# Editing a nanobody against a Selenomonas DUF7678 protein

The surface covered by this nanobody combines a helical stretch, rich in leucine, with neighbouring loops that carry glutamates and a tryptophan. It belongs to a DUF7678 domain-containing protein from Selenomonas, and the sequence used may be only one domain of that protein.

Target sequence: MYTHGTIQIENETFTYDAKHFDEPSEYGIEGGRISKLGIRKGREVVLNYDRGWVIEPETEGAQLALLAICQKLN

Starting nanobody (VHH): QVQLVESGGGSVQAGGSLRLSCAASGTTRLPFRYGWFRQAPGKEREGVAALRLLSGITYYADSVKGRFTVSLDNAKNTVYLQMNSLKPEDTALYYCAASLSIRGILLAPSSYGYWGQGTQVTVSA

Predicted complex (target, then binder):
């Protein structure tokens, strides 16, 4: 299943694309349901997970966006 | 600069319960992992319980499984350790720890970069 969306963290807007399943797996984020996740701030990729970490979030905003998406889909 | 402050320690009789709290502050980055550790006099610090932020998955040392529960209140940035059925062997200085890294071994002290001052738990027979 694929989900595209936006997340507002304070004054920052992030867009995301997630591939996720009904069941957790070893390939999911922390063993969760999301197997693929991209988060962008404008044109900048601030996070990329693809069955493993490719770009880890470095800012509080990106980390809070990740947490919100995981609470919803992971 | 993650600051961790433990509270809730004290003395109880065997079979009793305590809940430890660890308030996290002073950071612009999320601690992706929290851990509880303990150290008795003359012994090495050992992992007790840990929690992964993004999945909520918890891990426990065999000696505390079924008796201790770790949990997190994201709104308060506070991690808890509920300790039930306490034994004299649980007597130790308990530390909260946090890591800003998504990766690492959950019950290994070397995987954590931030530590609280510790709170004493004493369990009498």
């Amino acid at each position: 299943m694929y989900t595209h969306g936006t997340i507002q963290i304070e004054n920052e807007t992030f867009t995301y694309d997630a591939k996720h399943f009904d069941e957790p797996s070893e390939y999911g984020i922390e063993g969760g349901r999301i197997s693929k996740l991209g988060i962008r701030k404008g044109r900048e990729v601030v996070l990329n997970y693809d069955r493993g970490w490719v770009i880890e979030p470095e800012t509080e905003g990106a980390q809070l966006a990740l947490l919100a998406i995981c609470q919803k889909l992971n | 600069q993650v600051q961790l402050v433990e509270s809730g320690g004290g003395s109880v009789q065997a079979g009793g319960s305590l809940r430890l709290s660890c308030a996290a502050s002073g950071t612009t980055r999320l601690p992706f992992r929290y851990g509880w550790f303990r150290q008795a006099p003359g012994k090495e610090r050992e992992g007790v319980a840990a929690l992964r932020l993004l999945s909520g998955i918890t891990y426990y040392a065999d000696s505390v499984k079924g008796r201790f529960t770790v949990s997190l209140d994201n709104a308060k940035n506070t991690v808890y350790l509920q300790m039930n059925s306490l034994k004299p062997e649980d007597t130790a200085l308990y530390y909260c720890a946090a890591s800003l890294s998504i990766r690492g071994i959950l019950l290994a002290p070397s995987s954590y970069g931030y530590w609280g001052q510790g709170t004493q738990v004493t369990v009498s027979a």

Every structure and every effect on binding described here was computed, and none was measured. Numbering runs sequentially along each chain and follows no antibody scheme. At each step, a script edited the best design so far, called the template, and the variant was compared with it. All edits were in the nanobody.

At the start, the binder's CDR1 lay against the target helix at Gln63, Leu64 and Leu67. CDR2 spanned the gap from that helix to the target loop bearing Glu30, while CDR3 reached the target's Trp53, Glu56 and Pro57.

## Step 1: R52T+L54N

R52T+L54N, both in CDR2, made the nanobody less likely to bind, by the model. Binder Arg52 had rested against target Glu30, and binder Leu54 had nestled among the target's Ile29, Glu30, Leu66, Leu67 and Cys70. The variant could not be placed reliably. A polar asparagine probably suited that largely hydrophobic pocket poorly, though the threonine may have contributed. The starting design remained the template.

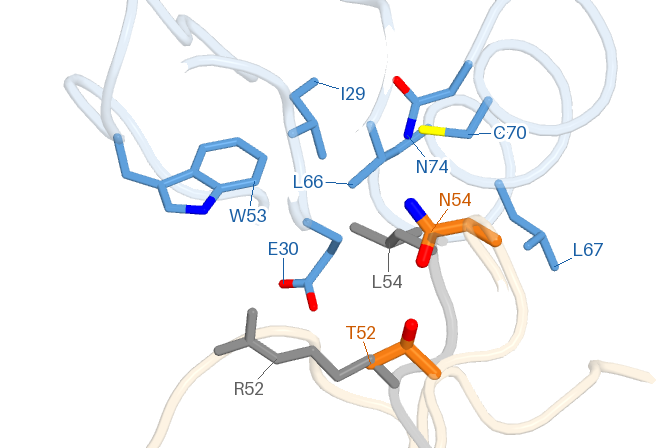
L54N and R52T near target Ile29, Glu30, Leu66, Leu67 and Cys70, with old side chains in gray, new ones in orange and target residues in blue. In every panel, a dashed line is a polar contact in that particular model; the text follows the consensus of the predictions, so the two can differ.

## Step 2: S55R+R103V

S55R in CDR2 with R103V in CDR3 was expected to reduce affinity. Binder Ser55 had hydrogen-bonded to target Glu30, and binder Arg103 had formed a salt bridge with target Glu56. The variant's position on the target was uncertain. Valine cannot form a salt bridge, and arginine may have been too bulky for the serine's place, so either edit could have been responsible. Neither was kept.

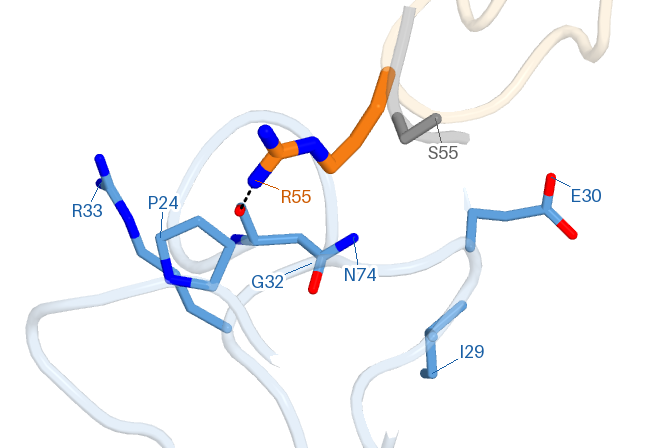
S55R beside target Ile29, Glu30, Gly32 and Asn74.

## Step 3: R52N+I57L

With R52N+I57L in CDR2, the model rated binding more likely. Binder Asn52 stayed against target Glu30 and added a hydrogen bond that the arginine had not made. Binder Leu57 settled onto target Gly31, whereas the isoleucine had only grazed Glu30.

These gains came with losses: the backbone hydrogen bonds from binder Leu54 and Ser55 to Glu30 disappeared, as did the contact between binder Leu53 and target Leu67. A short, well-placed amide may have served Glu30 better than a long, flexible cation, but this step did not separate the edits. Both entered the template.

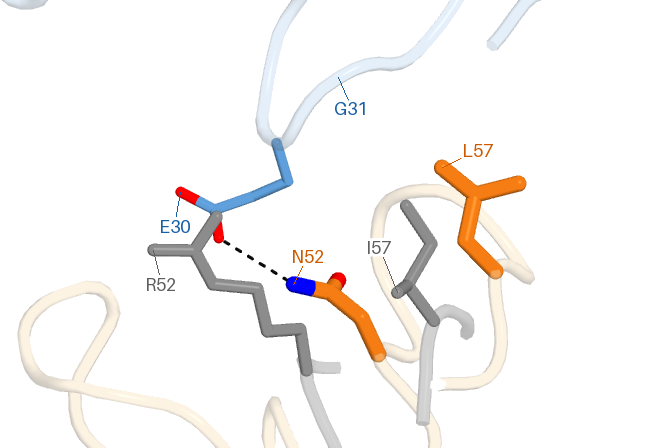
R52N and I57L next to target Glu30 and Gly31.

## Step 4: T28Y+F32E

The CDR1 pair T28Y+F32E was expected to reduce affinity sharply. Binder Thr28 had only brushed target Glu60, but binder Phe32 had lain across Gln63, Leu66 and Leu67 of the target helix. No dependable binding mode emerged for the variant. Pressing a carboxylate against leucines is costly, which made F32E the likelier cause, although it was not tested alone. The template was unchanged.

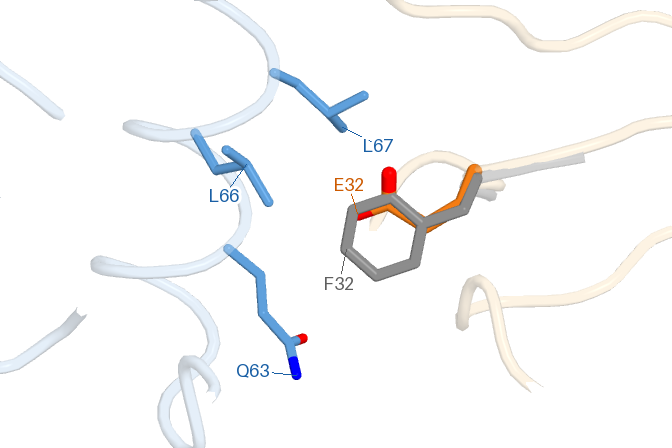
F32E near target Gln63, Leu66 and Leu67, with the variant overlaid on the earlier design's pose.

## Step 5: P31V

P31V in CDR1 made the design far more likely to bind, by the model. Proline and valine alike made only glancing contact with target Leu67, so direct contacts did not explain the gain.

The changes were next door. Binder Arg29 shifted its nonpolar contact from target Glu60 to Leu64, and binder Leu30 came to rest on Glu60. Proline restricts the backbone, and removing it may have let CDR1 sit more comfortably on the helix. Val31 was carried forward.

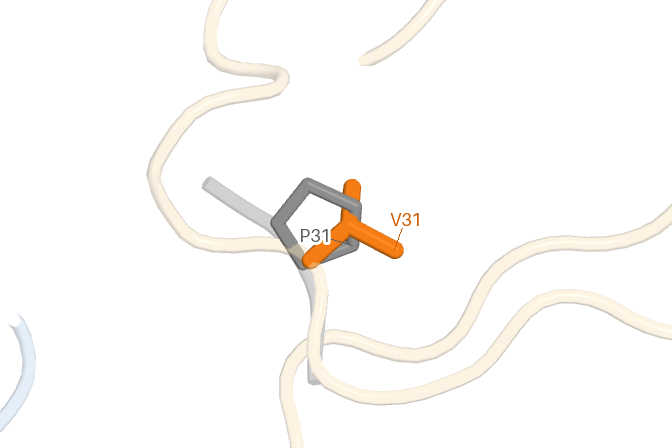
P31V, with no target residue close enough to be drawn.

## Step 6: R29P+F32W

Predicted affinity fell steeply with R29P+F32W in CDR1. In the template, binder Arg29 formed salt bridges with target Glu10 and Glu60 and leaned on Leu64, while binder Phe32 covered target Gln63 and Leu67. The model found no convincing placement for the variant. Proline removed the charge and would have stiffened the loop, and tryptophan may have been too large for the site. Both edits were discarded.

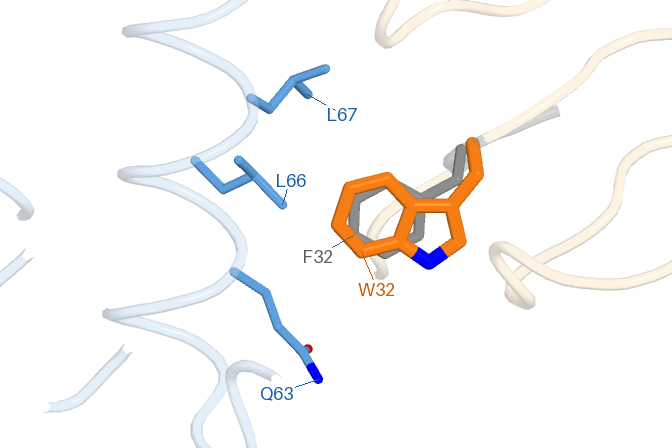
F32W against target Gln63, Leu66 and Leu67.

## Step 7: F32Y+R103Q

F32Y in CDR1 plus R103Q in CDR3 left the nanobody less likely to bind, by the model. Binder Tyr32 touched target Leu66 and Leu67, giving up the phenylalanine's contact with Gln63. Binder Gln103 lay against target Trp53 and hydrogen-bonded to Glu56, where arginine had made a salt bridge.

Trading a charge pair for a neutral hydrogen bond could account for the decline, as could bringing a hydroxyl up to leucines. The template kept Phe32 and Arg103.

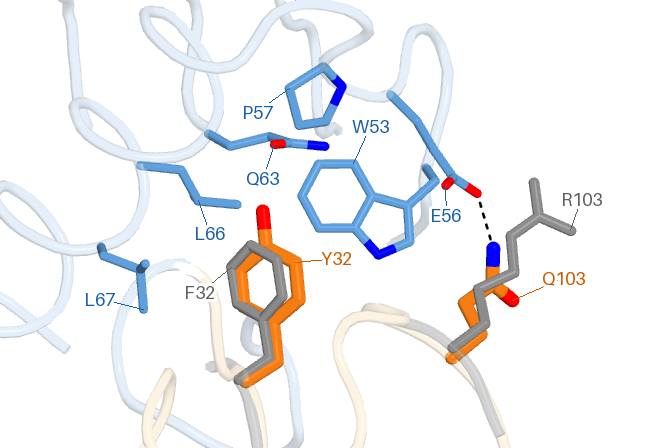
F32Y and R103Q with target Trp53, Glu56, Pro57, Gln63, Leu66 and Leu67.

## Step 8: S55T+I102H

The combination of S55T in CDR2 and I102H in CDR3 was expected to reduce affinity. Binder Thr55 still touched target Glu30 but lacked the serine's hydrogen bond to its backbone. Binder His102 kept the isoleucine's contacts with target Trp53, Glu56 and Pro57, and even added a hydrogen bond to Glu56.

Elsewhere, binder Leu54 lost touch with target Ile29, and binder Leu57 with target Gly31. Threonine's extra methyl may have nudged CDR2 away from this loop, or histidine may have been too polar for its site. The pair was dropped.

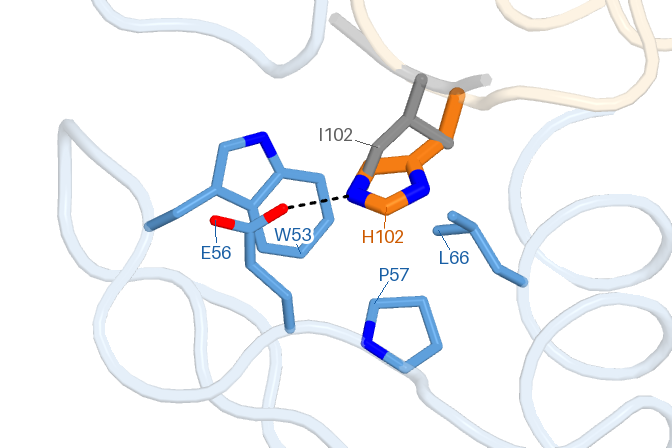
I102H among target Trp53, Glu56, Pro57 and Leu66.

## Step 9: L30D

By the model, L30D in CDR1 made binding far less likely. Binder Leu30 had rested on target Glu60 and Leu64, and the aspartate variant had no reliable position on the target. As a lone edit, it tied the loss to this residue. Aspartate probably both removed hydrophobic contact with Leu64 and brought a repelling charge close to Glu60. Leu30 stayed.

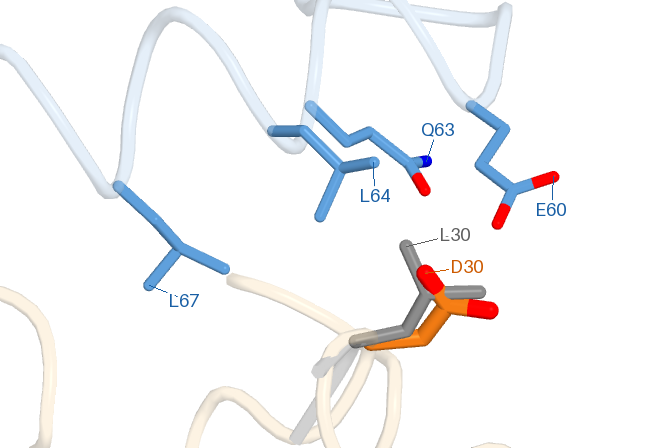
L30D near target Glu60, Gln63, Leu64 and Leu67.

## Step 10: L57N+I102L

L57N in CDR2 and I102L in CDR3 together lowered the expected affinity. Binder Asn57 hydrogen-bonded to the backbone of target Glu30 but gave up the leucine's contact with Gly31. Binder Leu102 stayed on target Trp53 and Pro57 while exchanging Glu56 for Leu66.

A hydrogen bond at an interface largely replaces one made with water, so it may not have repaid the lost nonpolar contact. The altered branching at position 102 could also have mattered. Neither edit was adopted.

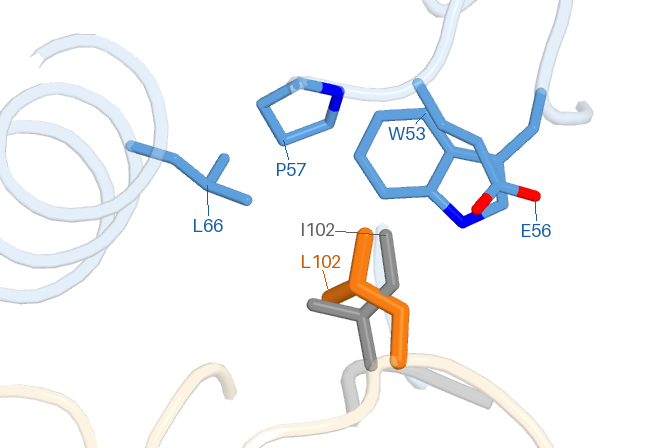
I102L beside target Trp53, Glu56, Pro57 and Leu66.

## Step 11: R29M+L54I

R29M in CDR1 with L54I in CDR2 was expected to reduce affinity greatly. The variant could not be positioned with any certainty. Methionine resembles arginine in its long reach but cannot make the salt bridges to target Glu10 and Glu60. Isoleucine branches closer to the backbone than leucine and may have fitted poorly among target Leu66, Leu67 and Cys70. The blame could not be divided, and the template stood.

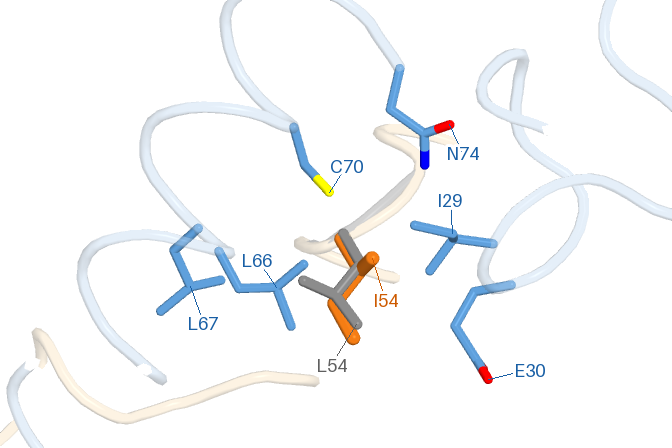
L54I amid target Ile29, Glu30, Leu66, Leu67, Cys70 and Asn74.

## Step 12: N52F+Y59H

The CDR2 variant N52F+Y59H was less likely to bind, by the model. Binder Phe52 lay against target Glu30 without the asparagine's hydrogen bond. Binder His59 made no lasting contact, where tyrosine had just skimmed Glu30.

Binder Leu54 and Ser55 regained backbone hydrogen bonds to Glu30, but these did not rescue the design. The result was consistent with a preference for a side-chain hydrogen bond from position 52, although Y59H was not ruled out. Both edits were set aside.

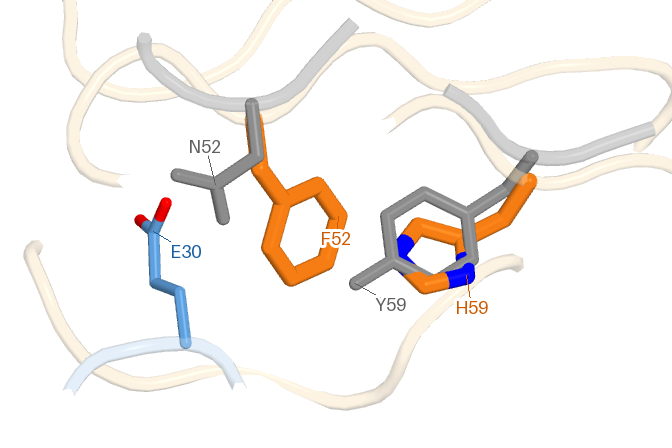
N52F and Y59H with target Glu30.

## Step 13: N52E+L57I

A large drop in expected affinity followed N52E+L57I in CDR2. Binder Asn52 had hydrogen-bonded to target Glu30, and binder Leu57 had covered target Gly31. The variant yielded no trustworthy complex. Glutamate at position 52 would have faced another glutamate, so charge repulsion seemed a more plausible cause than the conservative swap at 57. The template was retained.

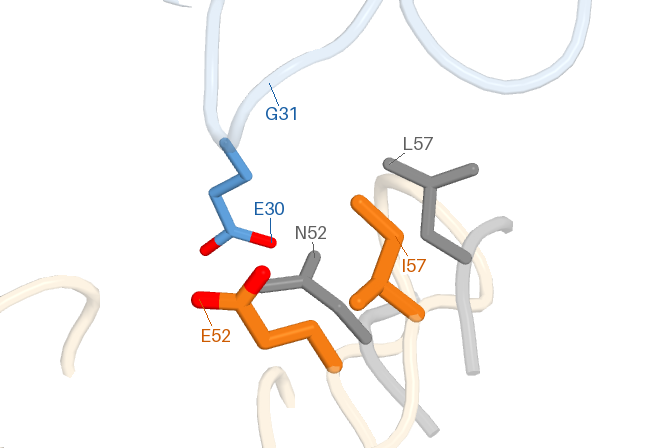
N52E and L57I near target Glu30 and Gly31.

## Step 14: N52R+P109V

N52R in CDR2, paired with P109V in CDR3, was expected to reduce affinity. The restored binder Arg52 touched target Glu30 but formed neither a hydrogen bond nor a salt bridge with it. Binder position 109 had no steady contact with either side chain.

The effects reached CDR1. Binder Arg29 lost its salt bridge to target Glu10 and its contact with Leu64, and binder Leu30 moved from Glu60 to Gln63 and Leu67. Binder Leu53 also returned to target Leu67. This suggested a shift in how the whole nanobody sat, and the edits were not kept.

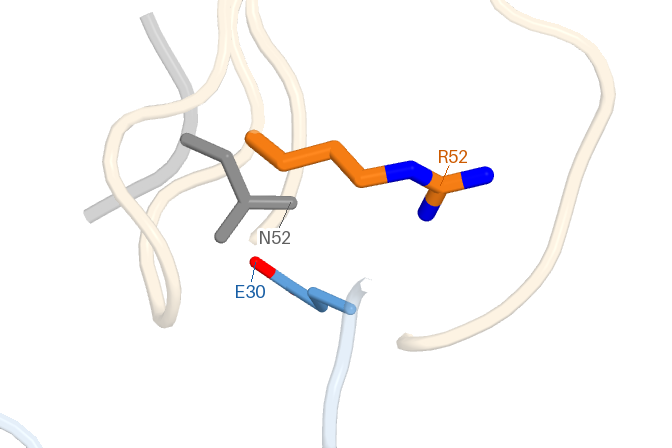
N52R next to target Glu30.

## Step 15: L57I+G113A

L57I in CDR2 with G113A in CDR3 left the expected affinity essentially unchanged. Binder Ile57 covered target Gly31 much as leucine had, and binder position 113 made no lasting contact before or after. The template stayed as it was.

Unless the two effects cancelled, leucine and isoleucine were about equivalent at 57. That pointed to position 52 as the main source of both the gain in step 3 and the loss in step 13.

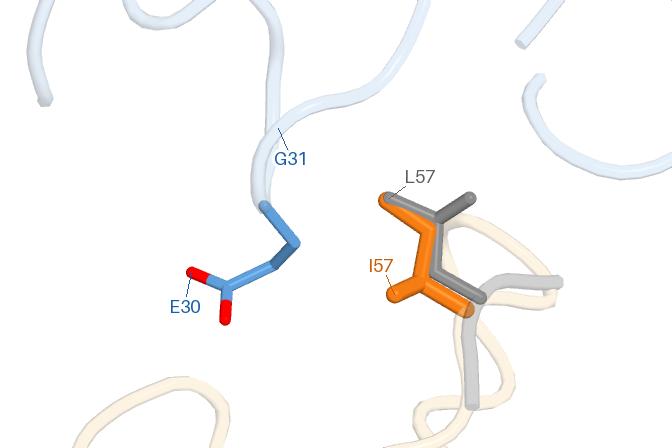
L57I beside target Glu30 and Gly31.

## Step 16: L54T

With L54T in CDR2, binding became much less likely, by the model. Binder Thr54 kept the backbone hydrogen bond to target Asn74 and still touched Glu30 and Cys70, but it no longer reached Ile29, Leu66 or Leu67.

Binder Phe32 and Ile102 both picked up contact with target Leu66, without making up the loss. This single edit suggested that the pocket needed leucine's reach and hydrophobic surface, and that the backbone bond alone was insufficient. Leu54 was retained.

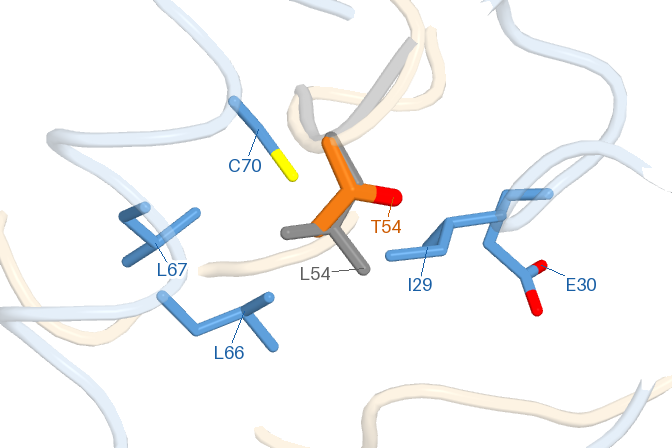
L54T among target Ile29, Glu30, Leu66, Leu67 and Cys70.

## Step 17: L54K

L54K, at the same CDR2 position, was expected to reduce affinity severely. The model could not settle on a placement for this variant. Lysine had ample length, but it would have carried a charge into the space bounded by target Ile29, Leu66, Leu67 and Cys70. The nearby Glu30 apparently did not offset that cost. The template again kept leucine.

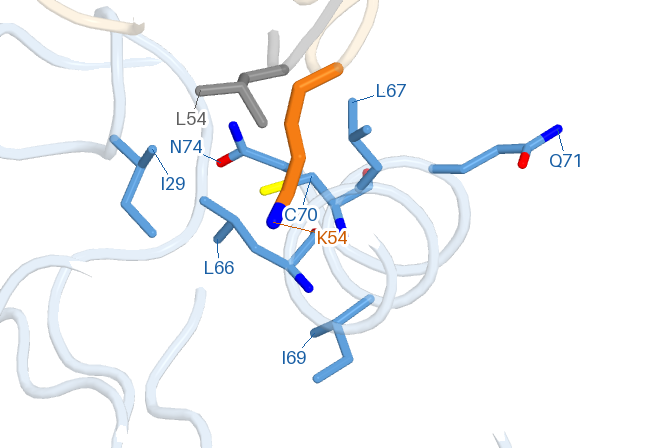
L54K near target Ile29, Leu66, Leu67, Cys70 and Asn74, with the variant superimposed on the earlier design's pose.

## Step 18: N52R+L57I

Reverting CDR2 with N52R+L57I made the design less likely to bind, by the model. Binder Ile57 stayed on target Gly31, but binder Arg52 lacked the asparagine's hydrogen bond to target Glu30.

CDR1 rearranged as in step 14. Binder Arg29 let go of target Glu10 and Leu64, and binder Leu30 left Glu60 for Gln63 and Leu67, this time with a backbone hydrogen bond to Gln63. N52R was the only edit common to both steps, which strengthened the case for Asn52. The reversion was not adopted.

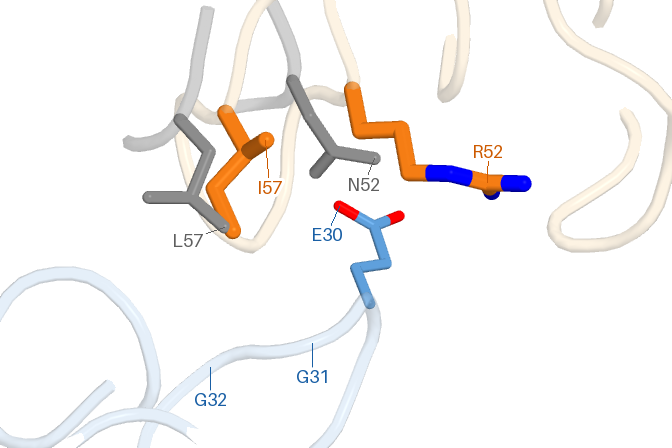
L57I and N52R with target Glu30, Gly31 and Gly32.

## Step 19: R33G+A108S

R33G in CDR1 with A108S in CDR3 was expected to enhance affinity. Binder Arg33 had formed a salt bridge with target Glu30, which glycine gave up. Binder position 108 had no steady contact as either alanine or serine.

The gains appeared elsewhere in CDR3. The backbones of binder Gly104 and Ile105 hydrogen-bonded to Glu30, and binder Ile102 reached target Leu66, although binder Leu54 lost contact with target Ile29. Removing the bulky arginine may have let CDR3 close in on Glu30, but the serine's share was not isolated. Both edits were carried forward.

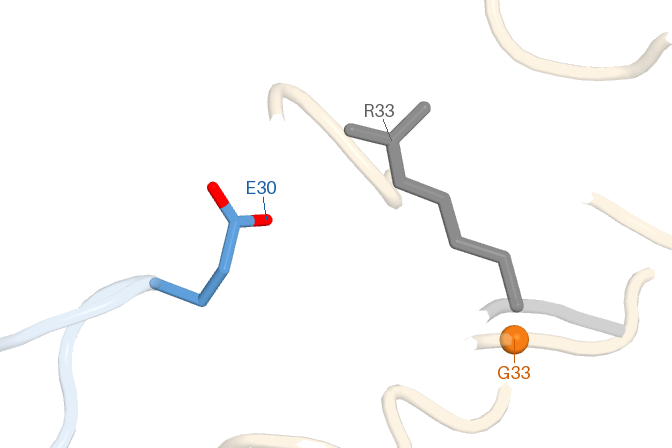
R33G near target Glu30.

## The resulting design

The step 19 variant was the best overall, differing from the start by P31V+R33G+R52N+I57L+A108S. By the model, it was far more likely to bind than the starting nanobody, and its interface was predicted with confidence.

Final nanobody: QVQLVESGGGSVQAGGSLRLSCAASGTTRLVFGYGWFRQAPGKEREGVAALNLLSGLTYYADSVKGRFTVSLDNAKNTVYLQMNSLKPEDTALYYCAASLSIRGILLSPSSYGYWGQGTQVTVSA

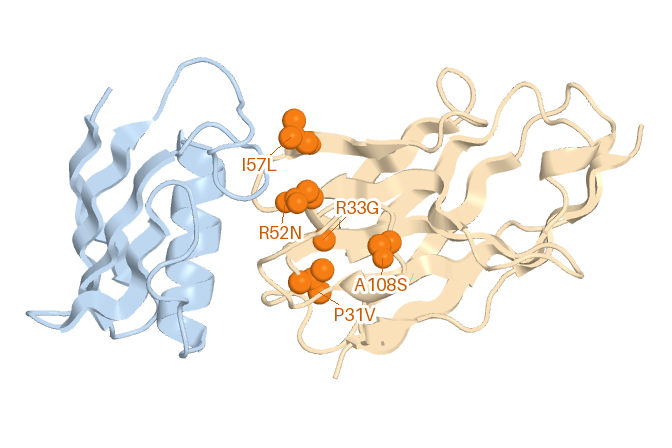
The whole final complex, with the target in pale blue, the binder in pale orange and the side chains that differ from the start as orange spheres.

## What this target wants from a binder

The predictions favored hydrophobic side chains on the target helix. The clearest cases were binder Leu54, against target Leu66, Leu67 and Cys70, and binder Leu30, against target Glu60 and Leu64. Binder Phe32 on target Gln63 and Leu67, and binder Ile102 on target Trp53, Pro57 and Leu66, fitted the same pattern, though their replacements were only tested alongside other edits.

Around that core, the model favored binder Arg29 facing target Glu10 and Glu60, and binder Arg103 facing target Glu56, again on evidence from paired edits. Target Glu30 was best served by neutral hydrogen-bond partners: the binder's Asn52, Ser55 and CDR3 backbone, with glycine at 33 possibly making room. Either leucine or isoleucine at binder position 57 covered target Gly31, and valine was strongly preferred to proline at binder position 31.

The predictions argued against polar or charged residues at binder position 54, acidic residues at 30, 32 or 52, and loss of the arginines at 29 and 103. They also cautioned against assuming that every target glutamate needs an arginine, or that an added hydrogen bond will pay for lost hydrophobic contact.